Researcher: Which surface of the target does the binder cover? The target is the copper chaperone PCu(A)C from an unclassified Rubrivirga, possibly just one domain, and the binder is an 83-residue minibinder.

Target: MRTLSLLALTLALAACAGDPEPTAVDDQVLPDSDPFALDASATAFGLSEPYARAAPAGGVSAMFARIENPTGDADTLVAARTDAAGRVEIHRTQENAEGLSEMVPVEGGLTVPAGETVALEPGGLHVMLLDLQRDLVAGDTLDVELEFAGRGAVTVRAPVRGL

Starting binder: EDLFDRLKRELKKVKSSEDMIKLFRKYKKLFKKEYKEEELKRLRFSKLNYEGNSYYFFDVETKDESLLAYYDAKKGSIFIISR

Backbone model:
């Protein structure tokens, strides 16, 4: 279930109104399953259906999710990080001149247009996990921090799936 | 023996990136012969280059079964998961 984060709403109001209002959400406990329900920076970026693939330490894997931007402003996913990987890149799949697919970094980041959802999915766009620091075993979870140019950092808890 | 079982067995014998490419070309034809296009949710071969290493992915899924394998060219090893 997507829970619209209140963070972007409070930021939008603070940007427009100019009143010195506290935007902290310390009087509200976030739902146990939604660490961003009351993050003051959040307006509405939804990260749903996250998962990563099982893979051995020293190898590679990927994290997938849906990124929903219901706001009026485009944003760009510019970086990602996790302690499970030595390096994290945003990749797309493309066909090379020989008709074979290859995975390549998305240069300049991944735009999520205003009012749209971008899917990170096998065979398409994905968060590539490189130099895995541990085995990713089905049933594990990992935290992946996604950095957006406008909204800032968002942490996603992704279960590990076999396939 | 179905195609997924045969593919898994041959993947376990892979010793080079050339072996992976040959297997993909062989099984691309075999899967397309046995399954209609709409029954193949995924049938993909992908390459990743990273810090002087290459990883070669074979990814196939039908309604009932799926398999992902990758060959790590530097280690000379293959990782296979299937369902």
């Amino acid at each position: 279930m997507r829970t619209l984060s209140l963070l972007a709403l409070t930021l939008a109001l603070a940007a427009c109104a100019g009143d010195p209002e506290p935007t902290a959400v310390d009087d509200q406990v976030l739902p146990d399953s939604d660490p961003f329900a009351l993050d003051a920076s959040a307006t509405a970026f939804g990260l749903s259906e996250p998962y990563a693939r099982a893979a051995p330490a020293g190898g590679v894997s990927a994290m997938f999710a849906r990124i929903e931007n219901p706001t009026g402003d485009a944003d760009t996913l510019v970086a990602a990080r996790t302690d499970a990987a030595g390096r994290v890149e945003i990749h797309r799949t493309q066909e090379n001149a020989e008709g074979l697919s290859e995975m390549v970094p998305v240069e300049g980041g991944l735009t999520v247009p205003a009012g749209e959802t971008v899917a990170l999915e096998p065979g398409g766009l994905h968060v590539m996990l490189l130099d895995l620091q541990r085995d990713l075993v089905a049933g594990d979870t990992l935290d992946v921090e996604l950095e957006f140019a406008g909204r800032g950092a968002v942490t996603v808890r992704a279960p590990v799936r076999g396939l | 023996e179905d195609l997924f079982d045969r593919l898994k067995r041959e993947l376990k014998k892979v010793k080079s990136s050339e072996d992976m490419i040959k297997l993909f070309r062989k099984y691309k034809k075999l899967f397309k012969k046995e399954y209609k296009e709409e029954e193949l949710k995924r049938l993909r071969f992908s390459k990743l280059n990273y810090e002087g290493n290459s990883y070669y992915f074979f990814d196939v899924e039908t309604k009932d079964e799926s398999l992902l394998a990758y060959y790590d060219a530097k280690k000379g090893s293959i990782f296979i998961i299937s369902r």

Modeller: It covers a patch of strands and loops. The binder's first strand pairs with the target strand carrying Ser101 and Met103, while its other strands face the target's Arg53 to Val60 stretch and Leu163. All structures and effects on binding here come from prediction, not laboratory measurement. Each round mutates the baseline, the best binder so far.

Researcher: Should I81G be considered a gain-of-binding variant?

Modeller: No, it is predicted to lose binding. Ile81, on the binder's fourth strand, packs against target Leu163, whereas glycine only grazes Gly162 and Leu163. Removing the side chain probably leaves a hydrophobic gap.

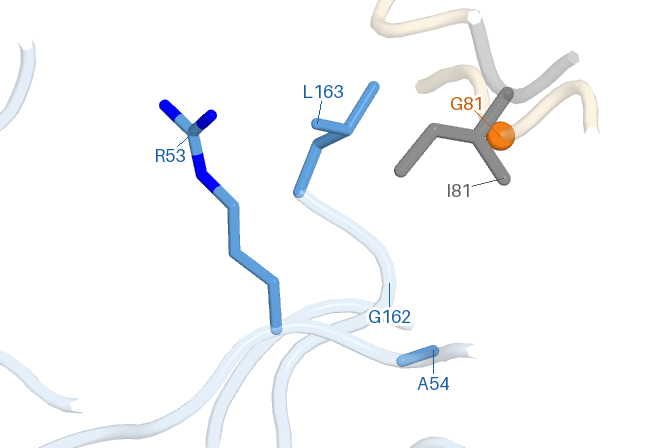
I81G near target Arg53, Ala54, Gly162 and Leu163, with the old side chain gray, the new orange and target residues blue. Each close-up shows one of several predicted models, with close polar atoms joined by dashes; the text follows the consensus of the predictions, so the two can differ.

Researcher: True or false: with Y50P, the binder no longer binds as well as the baseline.

Modeller: True, predicted binding is far weaker. Tyr50, on the first strand, rests against target Arg87 and Leu130, and with proline no reliable complex emerges. Proline lacks both the aromatic ring and a backbone NH, so packing and strand geometry may both suffer.

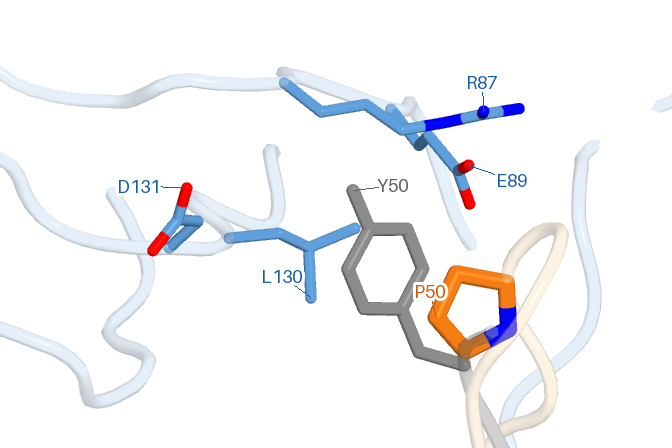
Y50P near target Arg87, Glu89, Leu130 and Asp131.

Researcher: Can you help me understand how E51F with F57L affects recognition?

Modeller: Predicted recognition suffers greatly, and the binder's placement becomes uncertain. Glu51 is a loop residue without steady target contact, but second-strand Phe57 lies on target Val60 and Met103. Leucine may cover that greasy patch poorly, though either mutation could be responsible.

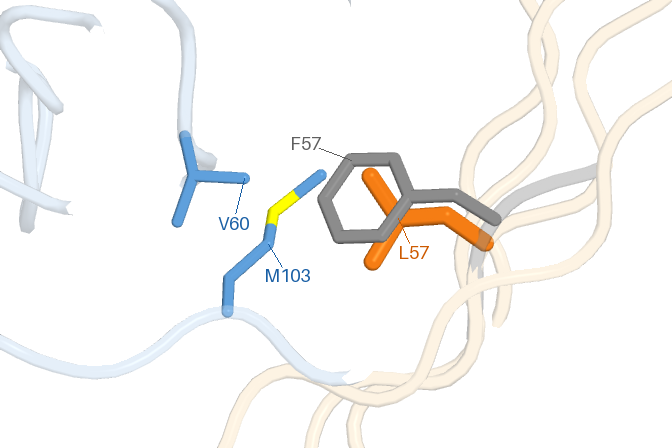
F57L near target Val60 and Met103.

Researcher: How do R44L, S46E and S66G together change affinity?

Modeller: They probably lower it sharply, with no dependable pose predicted. In the baseline, Arg44 meets target Gly123, Ser46 sits against Ser101 and Met103, and third-strand Ser66 brushes Leu163. A charged glutamate might fit badly beside the strand pairing, but its effect is not isolated.

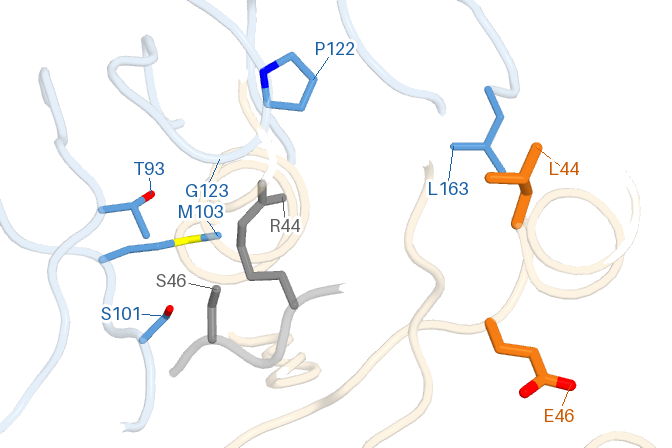
S46E and R44L laid onto the earlier pose, near target Ser101, Met103, Pro122 and Gly123.

Researcher: Is complex formation favoured or disfavoured by K47E, Y55L and F57Q?

Modeller: Strongly disfavoured in the prediction, which finds no convincing arrangement. Lys47 makes backbone hydrogen bonds with target Ser101 and Met103, which glutamate could in principle keep. Tyr55 and Phe57 both cover target Val60, so losing both rings is a plausible cause.

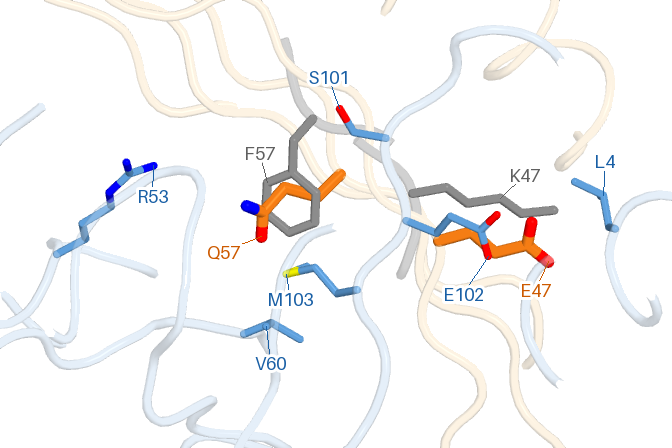
K47E and F57Q near target Val60, Ser101, Glu102 and Met103.

Researcher: Suppose R42Y, R44Q and F79I were introduced. What would happen to binding?

Modeller: It would be expected to weaken. Tyr42 packs on target Pro122, replacing an arginine close to the like-charged Arg53, and Gln44 trades contact with Gly123 for a hydrogen bond to Ser101. However, fourth-strand Phe79 spans target Ala54, Ala55 and Pro56, while isoleucine reaches only Pro56. Binder Ser46 also loses its packing on Ser101. The lost coverage may outweigh the gains.

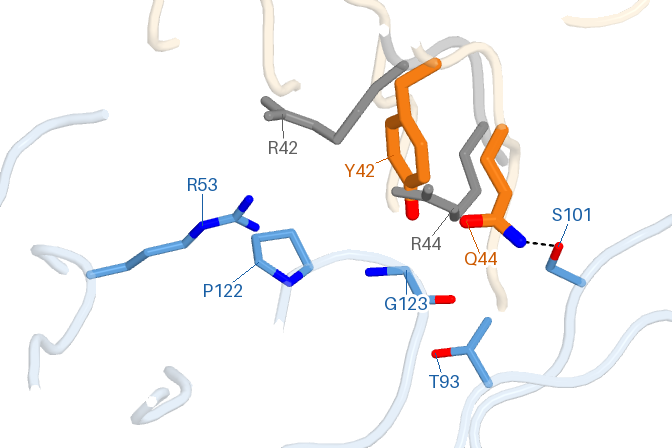
R44Q and R42Y near target Arg53, Ser101, Pro122 and Gly123.

Researcher: Do F45I, Y50E and R83M make a gain-of-binding variant?

Modeller: No, the predicted loss is large, and no pose is trustworthy. Phe45 pairs with target Ser101 through its backbone, and the binder's last residue, Arg83, only skims Leu163. Glutamate, like proline earlier, removes the Tyr50 ring from target Arg87 and Leu130, a likely but unproven contributor.

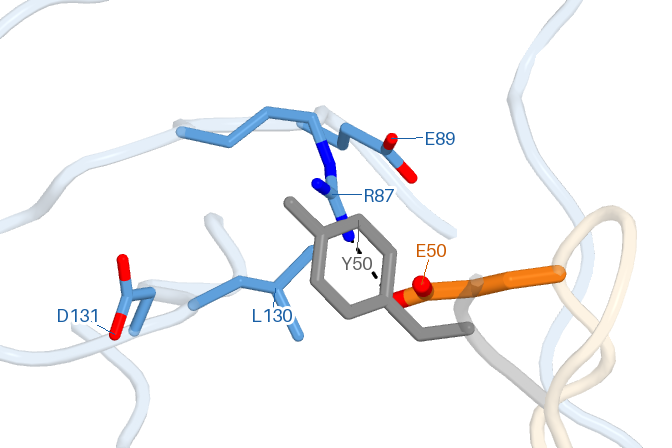
Y50E near target Arg87, Glu89, Leu130 and Asp131.

Researcher: True or false: with K47A and F57M, the binder falls short of the baseline.

Modeller: True, it is predicted to bind much less well, without a settled pose. Alanine could retain Lys47's backbone bonds, though it favours strands less. Methionine is hydrophobic but flexible, and may not replace Phe57's flat face on target Val60 and Met103.

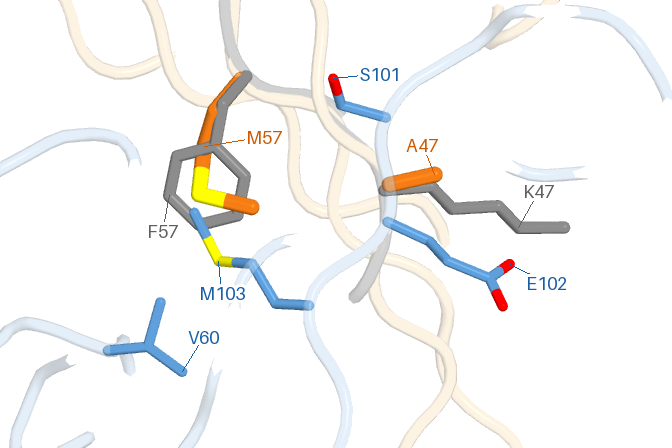
K47A and F57M laid onto the earlier pose, near target Val60, Ser101, Glu102 and Met103.

Researcher: What do R42K, F79M and R83K do to recognition?

Modeller: It suffers badly in the prediction, leaving no reliable docking. Both lysines preserve positive charge, which casts suspicion on the loss of Phe79's ring from target Ala54, Ala55 and Pro56. Still, lysine cannot reproduce all of arginine's interactions.

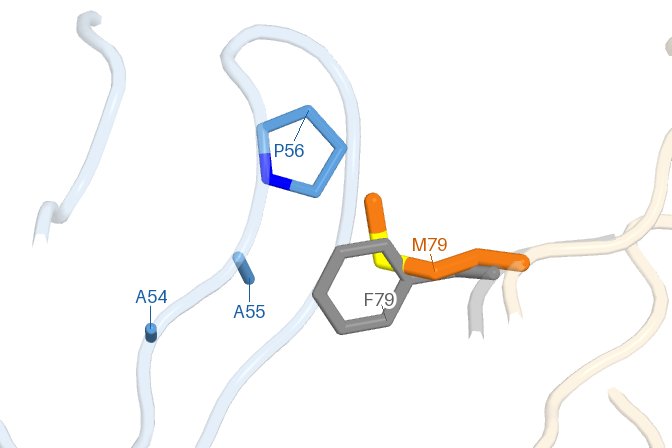
F79M near target Ala54, Ala55 and Pro56.

Researcher: How does L68F change affinity?

Modeller: It is predicted to raise it, and this becomes the baseline. Third-strand Leu68 touches target Arg53 and Leu163, while phenylalanine packs on Arg53. An aromatic face can interact well with arginine's flat, charged tip, although the contacts alone do not establish that explanation.

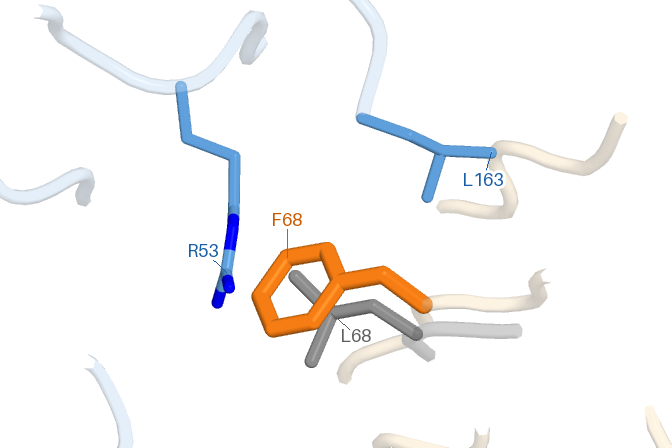
L68F near target Arg53 and Leu163.

Researcher: Do R44Y and F45L favour or disfavour complex formation?

Modeller: They favour it in the prediction, and both carry forward. In this baseline, Arg44 lies on target Pro122 and Gly123 and hydrogen-bonds to the Pro122 backbone. Tyrosine both packs on Gly123 and bonds to its backbone. Position 45 exchanges packing on target Leu100 for backbone pairing with Ser101, and binder Arg42 gains contact with Pro122. The strand seems better seated, though neither mutation can take sole credit.

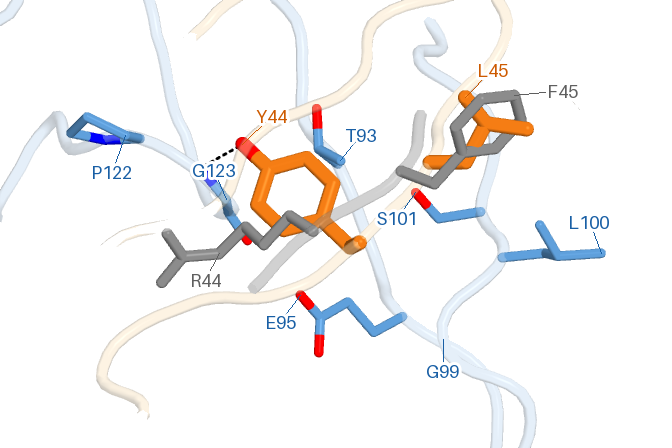
R44Y and F45L near target Leu100, Ser101, Pro122 and Gly123.

Researcher: Suppose I81L were introduced. What would happen?

Modeller: Predicted binding improves, so Leu81 joins the baseline. Isoleucine here contacts target Arg53, Gly162 and Leu163, and leucine keeps these while reaching Ala54. Together with the glycine result, this suggests a hydrophobic site where both bulk and branching matter.

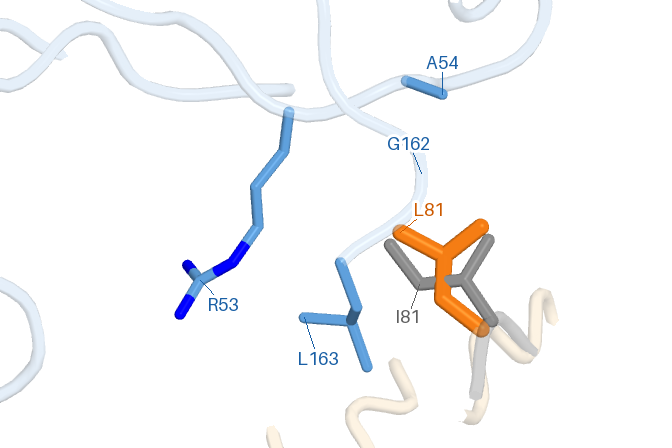
I81L near target Arg53, Ala54, Gly162 and Leu163.

Researcher: Should R42I, L45N and F57M count as a gain-of-binding variant?

Modeller: No, predicted binding drops steeply. Ile42 still touches target Pro122, and Asn45 still has a backbone hydrogen bond to Ser101. Met57 keeps Met103 but loses Val60, which binder Leu48 now contacts. Binder Phe24 also comes off target Leu100, and Phe79 off Ala54, suggesting a broadly poorer fit.

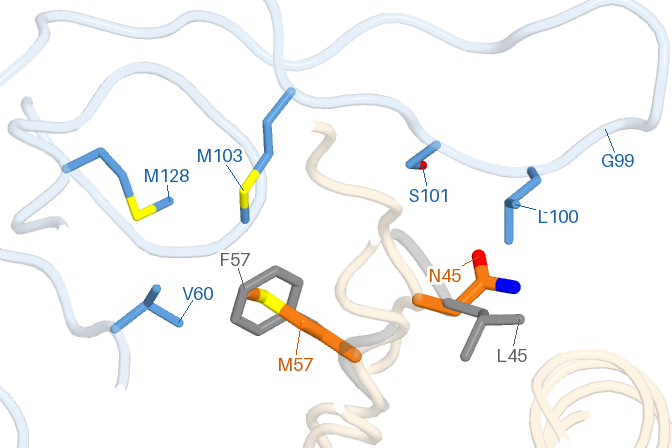
F57M and L45N near target Val60, Leu100, Ser101 and Met103.

Researcher: True or false: with R42I alone, the binder no longer matches the baseline.

Modeller: True, modelled binding is far weaker, with no credible pose. Arg42 packs on target Pro122 but sits near the positive Arg53, so removing its charge might look helpful. The contacts do not explain the loss. It does mean that Met57 need not be the cause of the previous result.

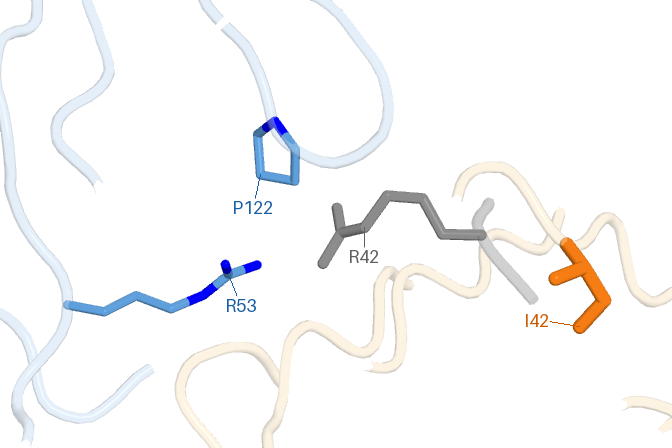
R42I laid onto the earlier pose, near target Arg53 and Pro122.

Researcher: How do Y44F, D59Y and L81I affect recognition?

Modeller: Predicted recognition suffers, and the pose shifts. Phe44 rests on target Pro122 and Gly123 but lacks tyrosine's hydroxyl and loses the hydrogen bond. Second-strand Asp59 forms a salt bridge with target Arg53, which tyrosine gives up for packing on Pro122 and Leu163. Ile81 keeps leucine's partners and adds target Leu30. The extra packing apparently fails to repay the lost polar bonds, though isoleucine was already the poorer option at 81.

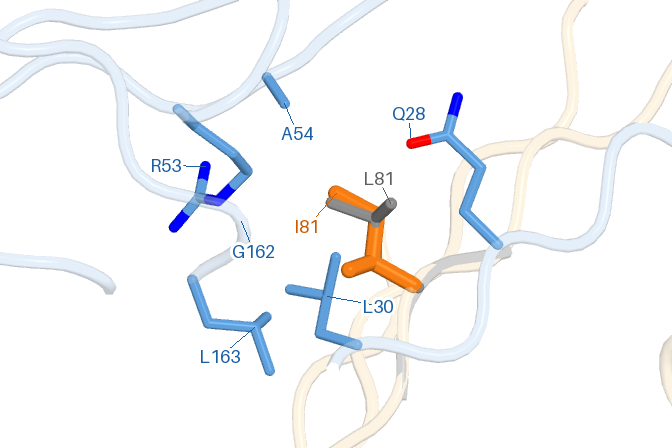
L81I, with the old binder laid onto the new pose, near target Leu30, Arg53, Ala54, Gly162 and Leu163.

Researcher: How do S46A, Y56W and R83N change affinity?

Modeller: They are predicted to raise it, and all are kept. Ala46 retains serine's packing on target Ser101 and Met103, so the hydroxyl seems dispensable. Second-strand Trp56 just reaches target Leu100, where tyrosine had no steady contact. Asn83 gives up arginine's hydrogen bond and most of its contact with Leu163, and binder Phe68 loses the contact it has with Leu163 in the preceding baseline. These changes do not clearly explain the gain.

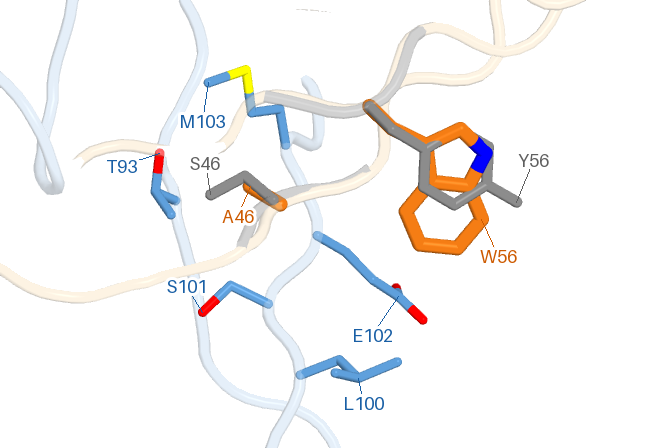
S46A and Y56W near target Leu100, Ser101, Glu102 and Met103.

Researcher: Which design is best overall?

Modeller: The one carrying R44Y, F45L, S46A, Y56W, L68F, I81L and R83N. It is predicted to bind far better than the start, with a confidently modelled interface.

Final binder: EDLFDRLKRELKKVKSSEDMIKLFRKYKKLFKKEYKEEELKRLYLAKLNYEGNSYWFFDVETKDESLFAYYDAKKGSIFILSN

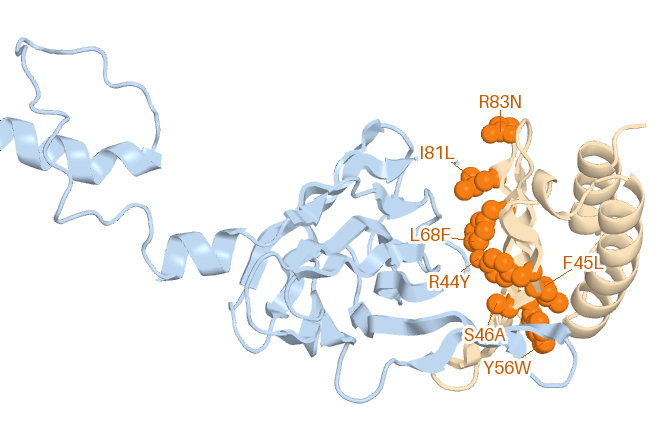
The final complex, with the target pale blue, the binder pale orange and side chains that differ from the start as orange spheres.

Researcher: So what does this target want from a binder?

Modeller: The predictions favour a strand whose backbone at positions 45 and 47 pairs with target Ser101 and Met103, with a small residue at 46 and Leu48 against Met103 and Met128. Around it they favour aromatic rings: binder Tyr55, Phe57 and Tyr70 on Val60, Tyr50 on Arg87 and Leu130, Phe68 on Arg53, and Phe79 on Ala54 to Pro56. Leucine suits position 81, beside target Leu163. Polar anchors include binder Tyr44, Tyr50, Tyr70 and Lys75, hydrogen-bonding to target Gly123, Asp131, Val60 and Gly58 respectively.

They disfavour proline at 50, glycine at 81 and isoleucine in place of Arg42, despite that arginine's like-charged neighbour. Replacing the rings at 57 or 79, or Asp59, also looks risky, though those mutations appear only in combinations.